Single substitutions in a minibinder against a helix-turn-helix transcriptional regulator

The target was a helix-turn-helix transcriptional regulator from Alphaproteobacteria.

Target sequence: MVNQDDDLLRRNKKMPHPTDVHVGHRLREVRIMRGLTQTQLGERLGISFQQVQKYEKGTNRIGSSRLWDMCGILDVPVSFFFEGLGDEKADDEKISRRALQLAKELDRIADDDVKTNFLQLLKVYNTN

Starting sequence of the 92-residue minibinder: PSKMERIAEQARRLREAIERKKPSRRDRAIVAAHALRLMQMGPELMDHPEIREHLKYFLNLADDEELLRAAADVLGMTLEEYRRAREAQLAR

This is the structural model for those sequences.
């Protein structure tokens, strides 16, 4: 019964694709880093802030031409939006790799108390 | 306690450790660099006055040209880029 499977897939289209969710999260991160509101980014893109909001949630897919415009406005390469994407299928592995990189950078701190307390700060920041 | 309260507590503990241990200039540059990175990655942290004050304290651990250059090097930034980003955060 192929039609019933097709209907389920169509109903599941209302759920965001994981790739679109990831790209949307990256968009929100860089928009905030650049000090732009959703309204300001929308104005530069020629779209409403509601569309920016949907992009950031991953509920509206970003077309390739729109993604290119975002790269120019936000001054990041296209790869920025896809960094870590494969790692989300192994969320624990992605989190471990990021934590290891931060720990390596902070491990250069010679004072053990300062190092330990900074690592705890980052741990709390990265915890839900 | 909330996530922001836990972050504030850890920032306070880090500040207390720095005040007690009086870390080397090298350690100060590393801390200042990563404080800037945290401020950029988590701009909402600066909306919380206690967290903001602690993060600014960490950023100010690198306060002369030699230290600012070392902190910029930790982040892979030019000194000019680091100074602009640092001043933007200190103005918040």
């Amino acid at each position: 019964m192929v039609n019933q499977d097709d209907d389920l897939l169509r109903r599941n289209k209302k759920m965001p694709h994981p790739t679109d969710v990831h790209v949307g999260h990256r968009l929100r991160e860089v928009r905030i880093m650049r000090g732009l509101t959703q309204t300001q980014l929308g104005e530069r893109l020629g779209i409403s802030f509601q569309q920016v909001q949907k992009y950031e949630k991953g509920t509206n897919r970003i077309g390739s031409s729109r993604l290119w415009d975002m790269c120019g406005i936000l001054d990041v390469p296209v790869s920025f939006f896809f960094e870590g994407l494969g790692d989300e299928k192994a969320d624990d592995e992605k989190i471990s790799r990021r934590a290891l990189q931060l720990a390596k950078e902070l491990d250069r701190i010679a004072d053990d108390d300062v190092k330990t307390n900074f690592l705890q700060l980052l741990k709390v920041y990265n915890t839900n | 306690p909330s996530k922001m309260e836990r972050i504030a507590e850890q920032a306070r503990r880090l500040r207390e450790a720095i005040e007690r241990k009086k870390p080397s200039r090298r350690d100060r540059a590393i801390v200042a660099a990563h404080a800037l990175r945290l401020m950029q990655m988590g701009p909402e942290l600066m909306d919380h006055p206690e967290i903001r004050e602690h993060l600014k304290y960490f950023l100010n651990l690198a306060d002369d040209e030699e230290l600012l250059r070392a902190a910029a090097d930790v982040l892979g930034m030019t000194l000019e880029e680091y100074r602009r980003a640092r001043e933007a955060q200190l103005a918040r």

All structures and binding outcomes described here were computed predictions, and none was measured in an experiment.

The first design carried I7A, in helix 1 of the binder, and came out far behind the starting design in the prediction. Ile7 had rested against target Val124 and Tyr125, whereas the alanine variant could not be placed on the target with confidence. Cutting the side chain back to a methyl group probably removed the nonpolar surface needed to cover these two residues. The starting design remained the running best.

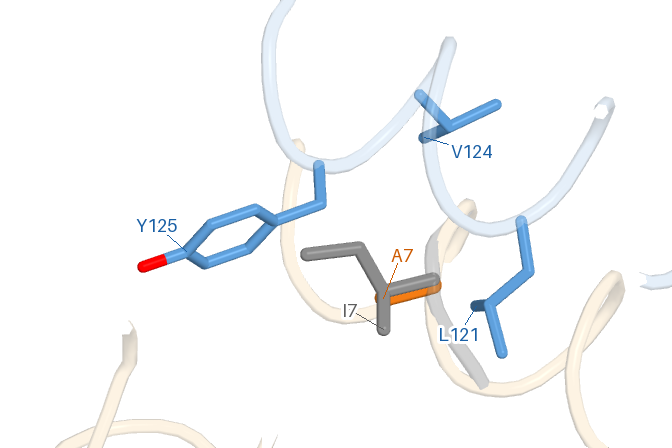
I7A is laid onto the earlier design's pose, with the old side chain in gray, the new one in orange, and target Leu121, Val124 and Tyr125 in blue. Only one of the repeated predictions is pictured each time, with dashes for its possible hydrogen bonds; only those that persist from model to model count as bonds in the text.

I7H, at the same position, also ranked far worse. No reliable binding arrangement emerged to show what became of the contacts with target Val124 and Tyr125. Histidine has ample bulk, but its ring is flat and polar, which suggested that this patch needed a suitable shape and hydrophobic character as well as volume.

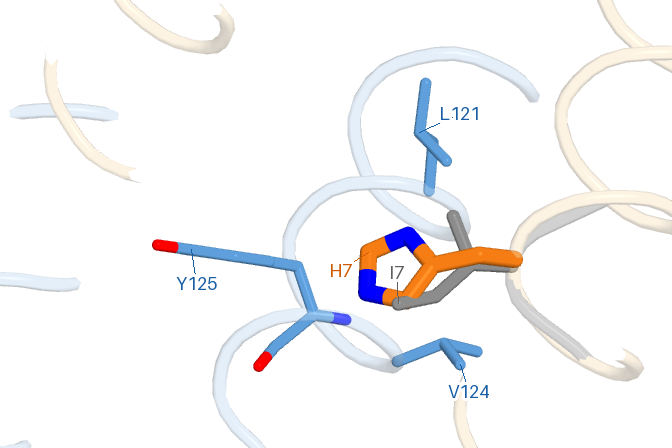
I7H is superimposed on the earlier pose beside target Leu121, Val124 and Tyr125.

With L14Q, further along helix 1, predicted binding was weaker than for the running best. Leu14 had lain against target Val114, Asn117 and Phe118, and the model of the variant was too uncertain to assign new contacts. Glutamine is close to leucine in size, so the likely cost was placing an amide, which needs water or hydrogen-bond partners, against a largely nonpolar surface.

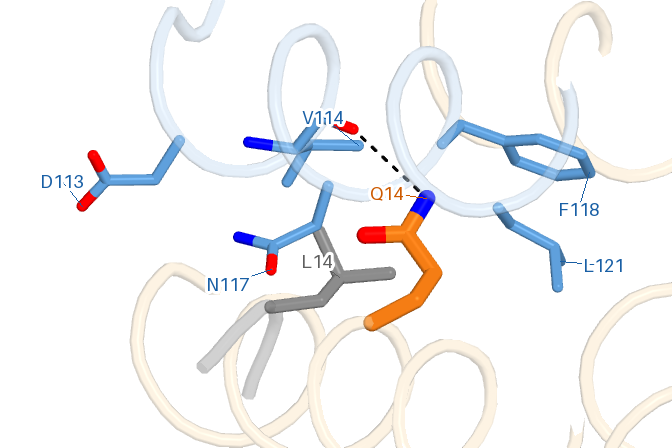
L14Q is shown with target Asp113, Val114, Asn117, Phe118 and Leu121.

The substitution K3R, near the start of helix 1, was predicted to be harmless but brought no gain. Lys3 had leaned on target Tyr125 and donated hydrogen bonds to the backbone of Tyr125 and Thr127, and arginine did the same. Both side chains carry a positively charged donor on a long, flexible stalk, and either appeared able to reach these carbonyl groups. Lysine was retained.

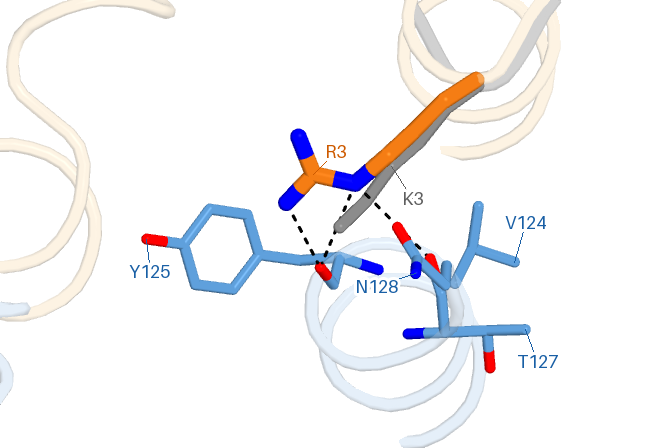
K3R appears near target Val124, Tyr125, Thr127 and Asn128, with the old binder laid onto the new pose.

A17H, also in helix 1, was strongly disfavored by the calculation. The methyl group of Ala17 had sat against target Asp113, and with histidine the binder no longer had a well-defined position. Although histidine can hydrogen-bond to aspartate, the gap between the two proteins may have been too narrow here to admit a ring.

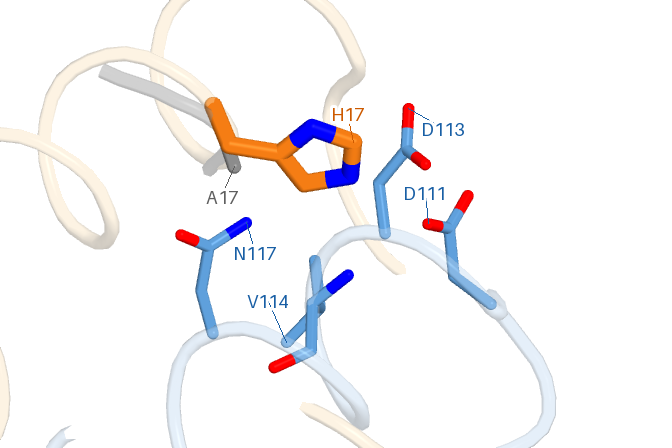
A17H is overlaid on the earlier pose with target Asp111, Asp113, Val114 and Asn117.

The design with P43D, in helix 3, ranked about level with the running best. Neither proline nor aspartate made a consistent contact with the target. The binder nevertheless shifted, losing the salt bridge from its Arg37 to target Glu105 and the hydrogen bond from its Met41 backbone to target Tyr125. The contacts did not explain why these losses carried no evident cost, and the substitution was not kept.

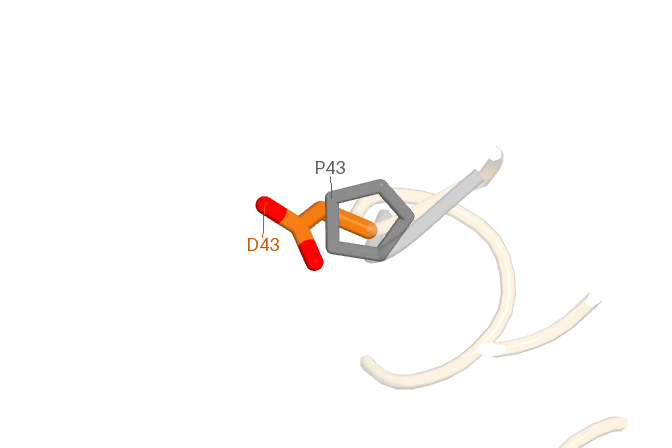
P43D is shown with the old binder laid onto the new pose and no target residue near enough to be drawn.

I7V, in helix 1, left predicted binding essentially unchanged. Valine met target Val124 and Tyr125 as isoleucine had. Elsewhere, binder Glu44 gained a hydrogen bond to target Tyr125, while those from binder Lys3 to the target Thr127 backbone and from the binder Met41 backbone to target Tyr125 were lost. Set beside alanine and histidine, this result suggested that position 7 needed a branched aliphatic side chain but could spare one carbon. The running best kept isoleucine.

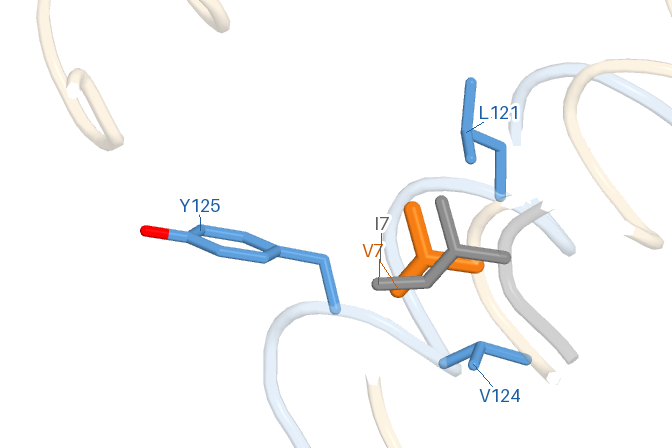
I7V is drawn next to target Leu121, Val124 and Tyr125.

Predicted binding was much weaker with L14D. In place of leucine's fit against target Val114, Asn117 and Phe118, the calculation gave no trustworthy complex. Stripping water from a carboxylate costs more than stripping it from a neutral amide, and target Asp113 offered a like charge nearby. Either effect could explain why aspartate fared worse than glutamine at this helix 1 position.

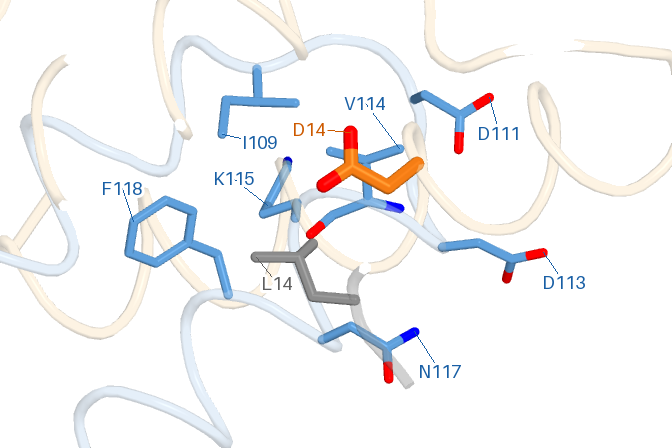
L14D is laid onto the earlier pose among target residues including Asp113, Val114, Asn117 and Phe118.

A17S came out neither ahead nor behind in the prediction. Where alanine had pressed on target Asp113, serine only grazed Asp113, Val114 and Asn117, and a hydrogen bond appeared elsewhere between the backbone of binder Gly42 and target Tyr125. Tolerance of serine but not histidine pointed to size as the main constraint at position 17. The substitution was not carried forward.

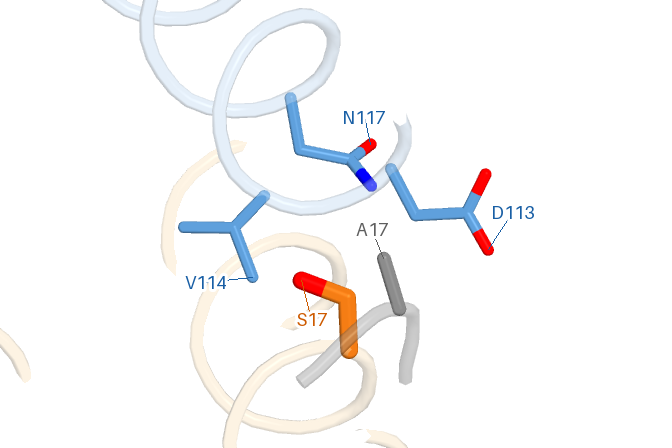
A17S is shown alongside target Asp113, Val114 and Asn117.

In helix 2, V31M ranked far worse than the running best. Val31 had been in contact with the ring of target Phe118, but the methionine variant could not be positioned reliably. Since both side chains are hydrophobic, the difference probably lay in shape, with the longer methionine overfilling a space that suited compact valine.

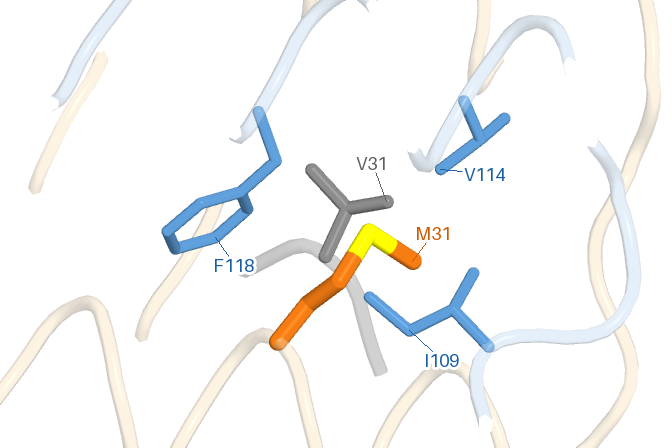
V31M is pictured with target Ile109, Val114 and Phe118.

A35F, one turn further along helix 2, came out behind in the prediction. Ala35 had made only glancing contact with target Phe118, and the placement of the variant was uncertain. Two phenylalanine rings can associate favorably, but there was presumably too little room for a second one here. A light contact did not necessarily mark a cavity that a large residue could fill.

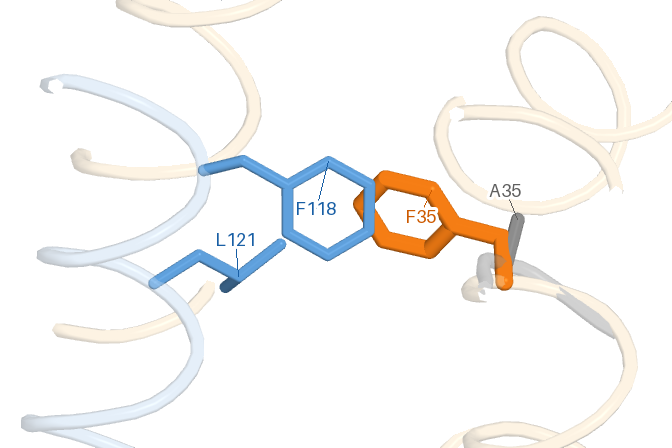
A35F is superimposed on the earlier pose near target Phe118 and Leu121.

K21R, at the end of helix 1, was favored by the calculation and became the running best. Lys21 had lain against target Asp111 and Asp113, forming a salt bridge with Asp113. Arg21 still touched both, also reached target Val114, and formed its salt bridge with Asp111 instead. The broad guanidinium group may have fitted this acidic patch better while covering some of the adjoining valine. Because binder Arg20 already paired with target Asp113, the switch may also have helped by giving each aspartate its own partner.

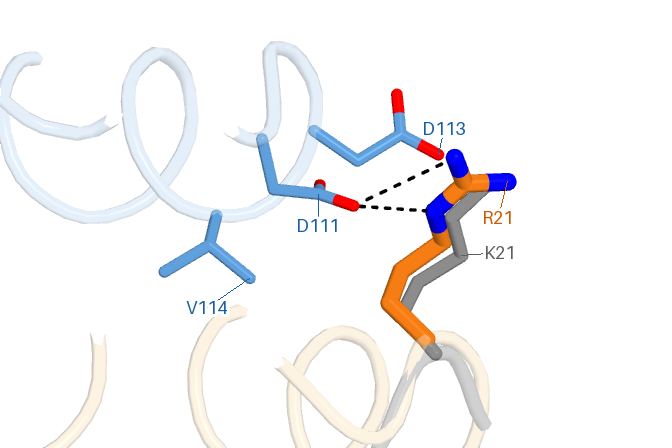
K21R is shown with target Asp111, Asp113 and Val114, the old binder being laid onto the new pose.

Adding V74I, in helix 5, to the Arg21 design made no appreciable difference to its rank. Neither valine nor isoleucine engaged the target in a sustained way, so a neutral result was consistent with such a conservative exchange. Valine was retained.

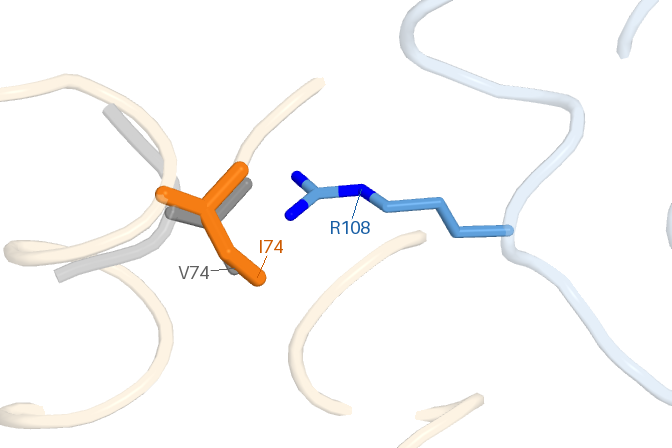
V74I appears with target Arg108, after the old binder was laid onto the new pose.

L14Y fell far behind the running best in the prediction. Leucine had covered target Val114, Asn117 and Phe118, and no dependable arrangement was found for tyrosine. Its rigid ring and hydroxyl group may have been too bulky, too polar or both. Together with glutamine and aspartate, it indicated that this site on helix 1 preferred a medium-sized, wholly nonpolar side chain.

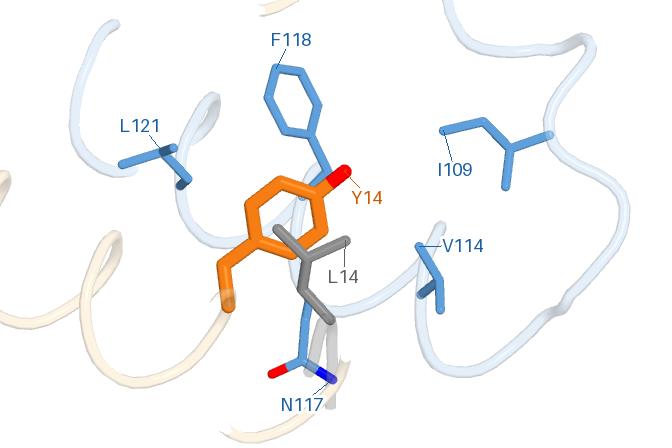
L14Y is drawn among target Ile109, Val114, Asn117, Phe118 and Leu121.

V31M was then made in the Arg21 background and was again predicted to be very harmful. As before, valine's contact with target Phe118 gave way to a complex too uncertain to interpret. The gain at binder position 21 thus did not offset what appeared to be a poor local fit in helix 2.

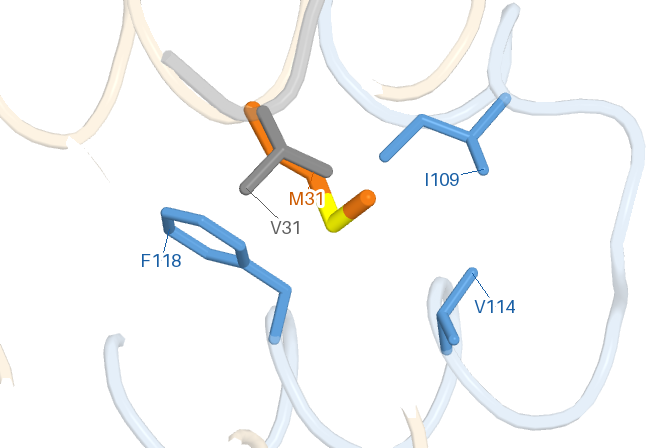
V31M is shown beside target Ile109, Val114 and Phe118.

With H34A, in helix 2, predicted binding was much stronger, and this design became the running best. His34 had contacted target Leu102, Glu105, Leu106 and Phe118. Alanine kept only the contacts with Leu106 and Phe118, and the binder settled into a shifted position. One plausible reading was that the bulky, polar imidazole had held helix 2 awkwardly against a mostly hydrophobic surface, whereas a methyl group let it seat better. Alanine's strong preference for helices may also have contributed.

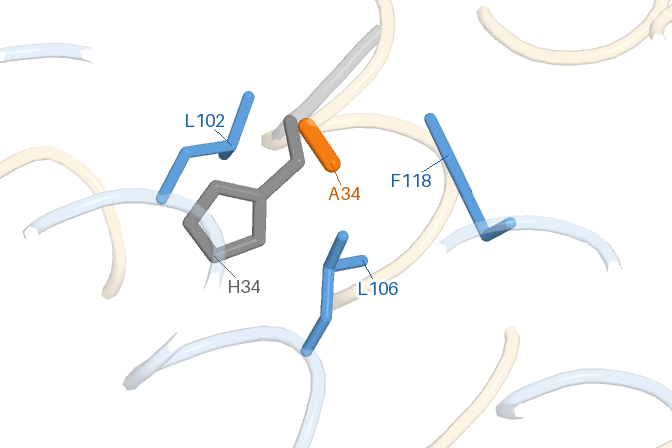
H34A is shown with target Leu102, Leu106 and Phe118, with the old binder overlaid on the new pose.

The best design overall combined K21R and H34A. It ranked far better than the starting design, and its interface was predicted with confidence.

Final sequence: PSKMERIAEQARRLREAIERRKPSRRDRAIVAAAALRLMQMGPELMDHPEIREHLKYFLNLADDEELLRAAADVLGMTLEEYRRAREAQLAR

Relative to the start, binder Met41 had come to rest against target Arg98, Ala99 and Tyr125, and binder Val74 against target Glu105. Binder Arg37 still touched target Leu102 but had lost its salt bridge to Glu105. The contacts of binder Ala17 with target Asp113 and of binder Leu38 with target Leu122 had also dropped out, while most of the remaining interface was preserved.

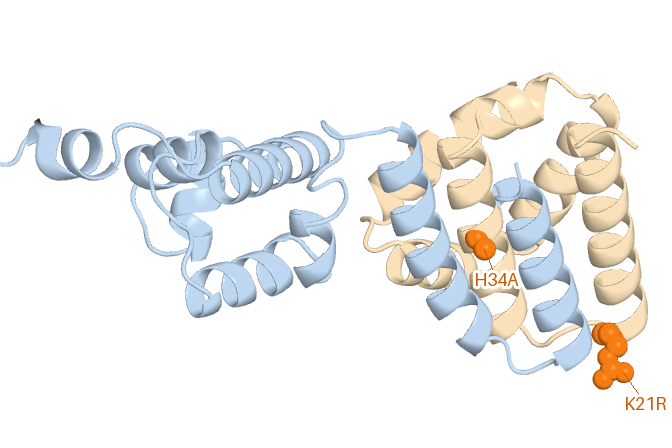
The whole final complex is shown with the target in pale blue, the binder in pale orange, and the side chains changed by K21R and H34A as orange spheres.

Taken together, the predictions favored a binder that laid closely fitting aliphatic side chains from helices 1 and 2 against the target's hydrophobic surface. Position 7 accepted isoleucine or valine against target Val124 and Tyr125, position 14 did best with leucine against target Val114, Asn117 and Phe118, and position 31 did best with valine against target Phe118. Small residues were preferred alongside these: alanine at position 34, facing target Leu106 and Phe118, alanine at 35, and alanine or serine at 17. At the polar edges, the calculation favored arginine at position 21 beside target Asp111 and Asp113, and accepted lysine or arginine at position 3 for the backbone of target Tyr125 and Thr127. Other binder residues, including Gln10, Asp27, Ile30 and Leu38, also formed part of the modelled interface but were not varied. The changes to avoid, according to the predictions, were a very small or polar residue at position 7, a polar, charged or bulky one at 14, and a long or ring-bearing side chain at 17, 31, 34 or 35.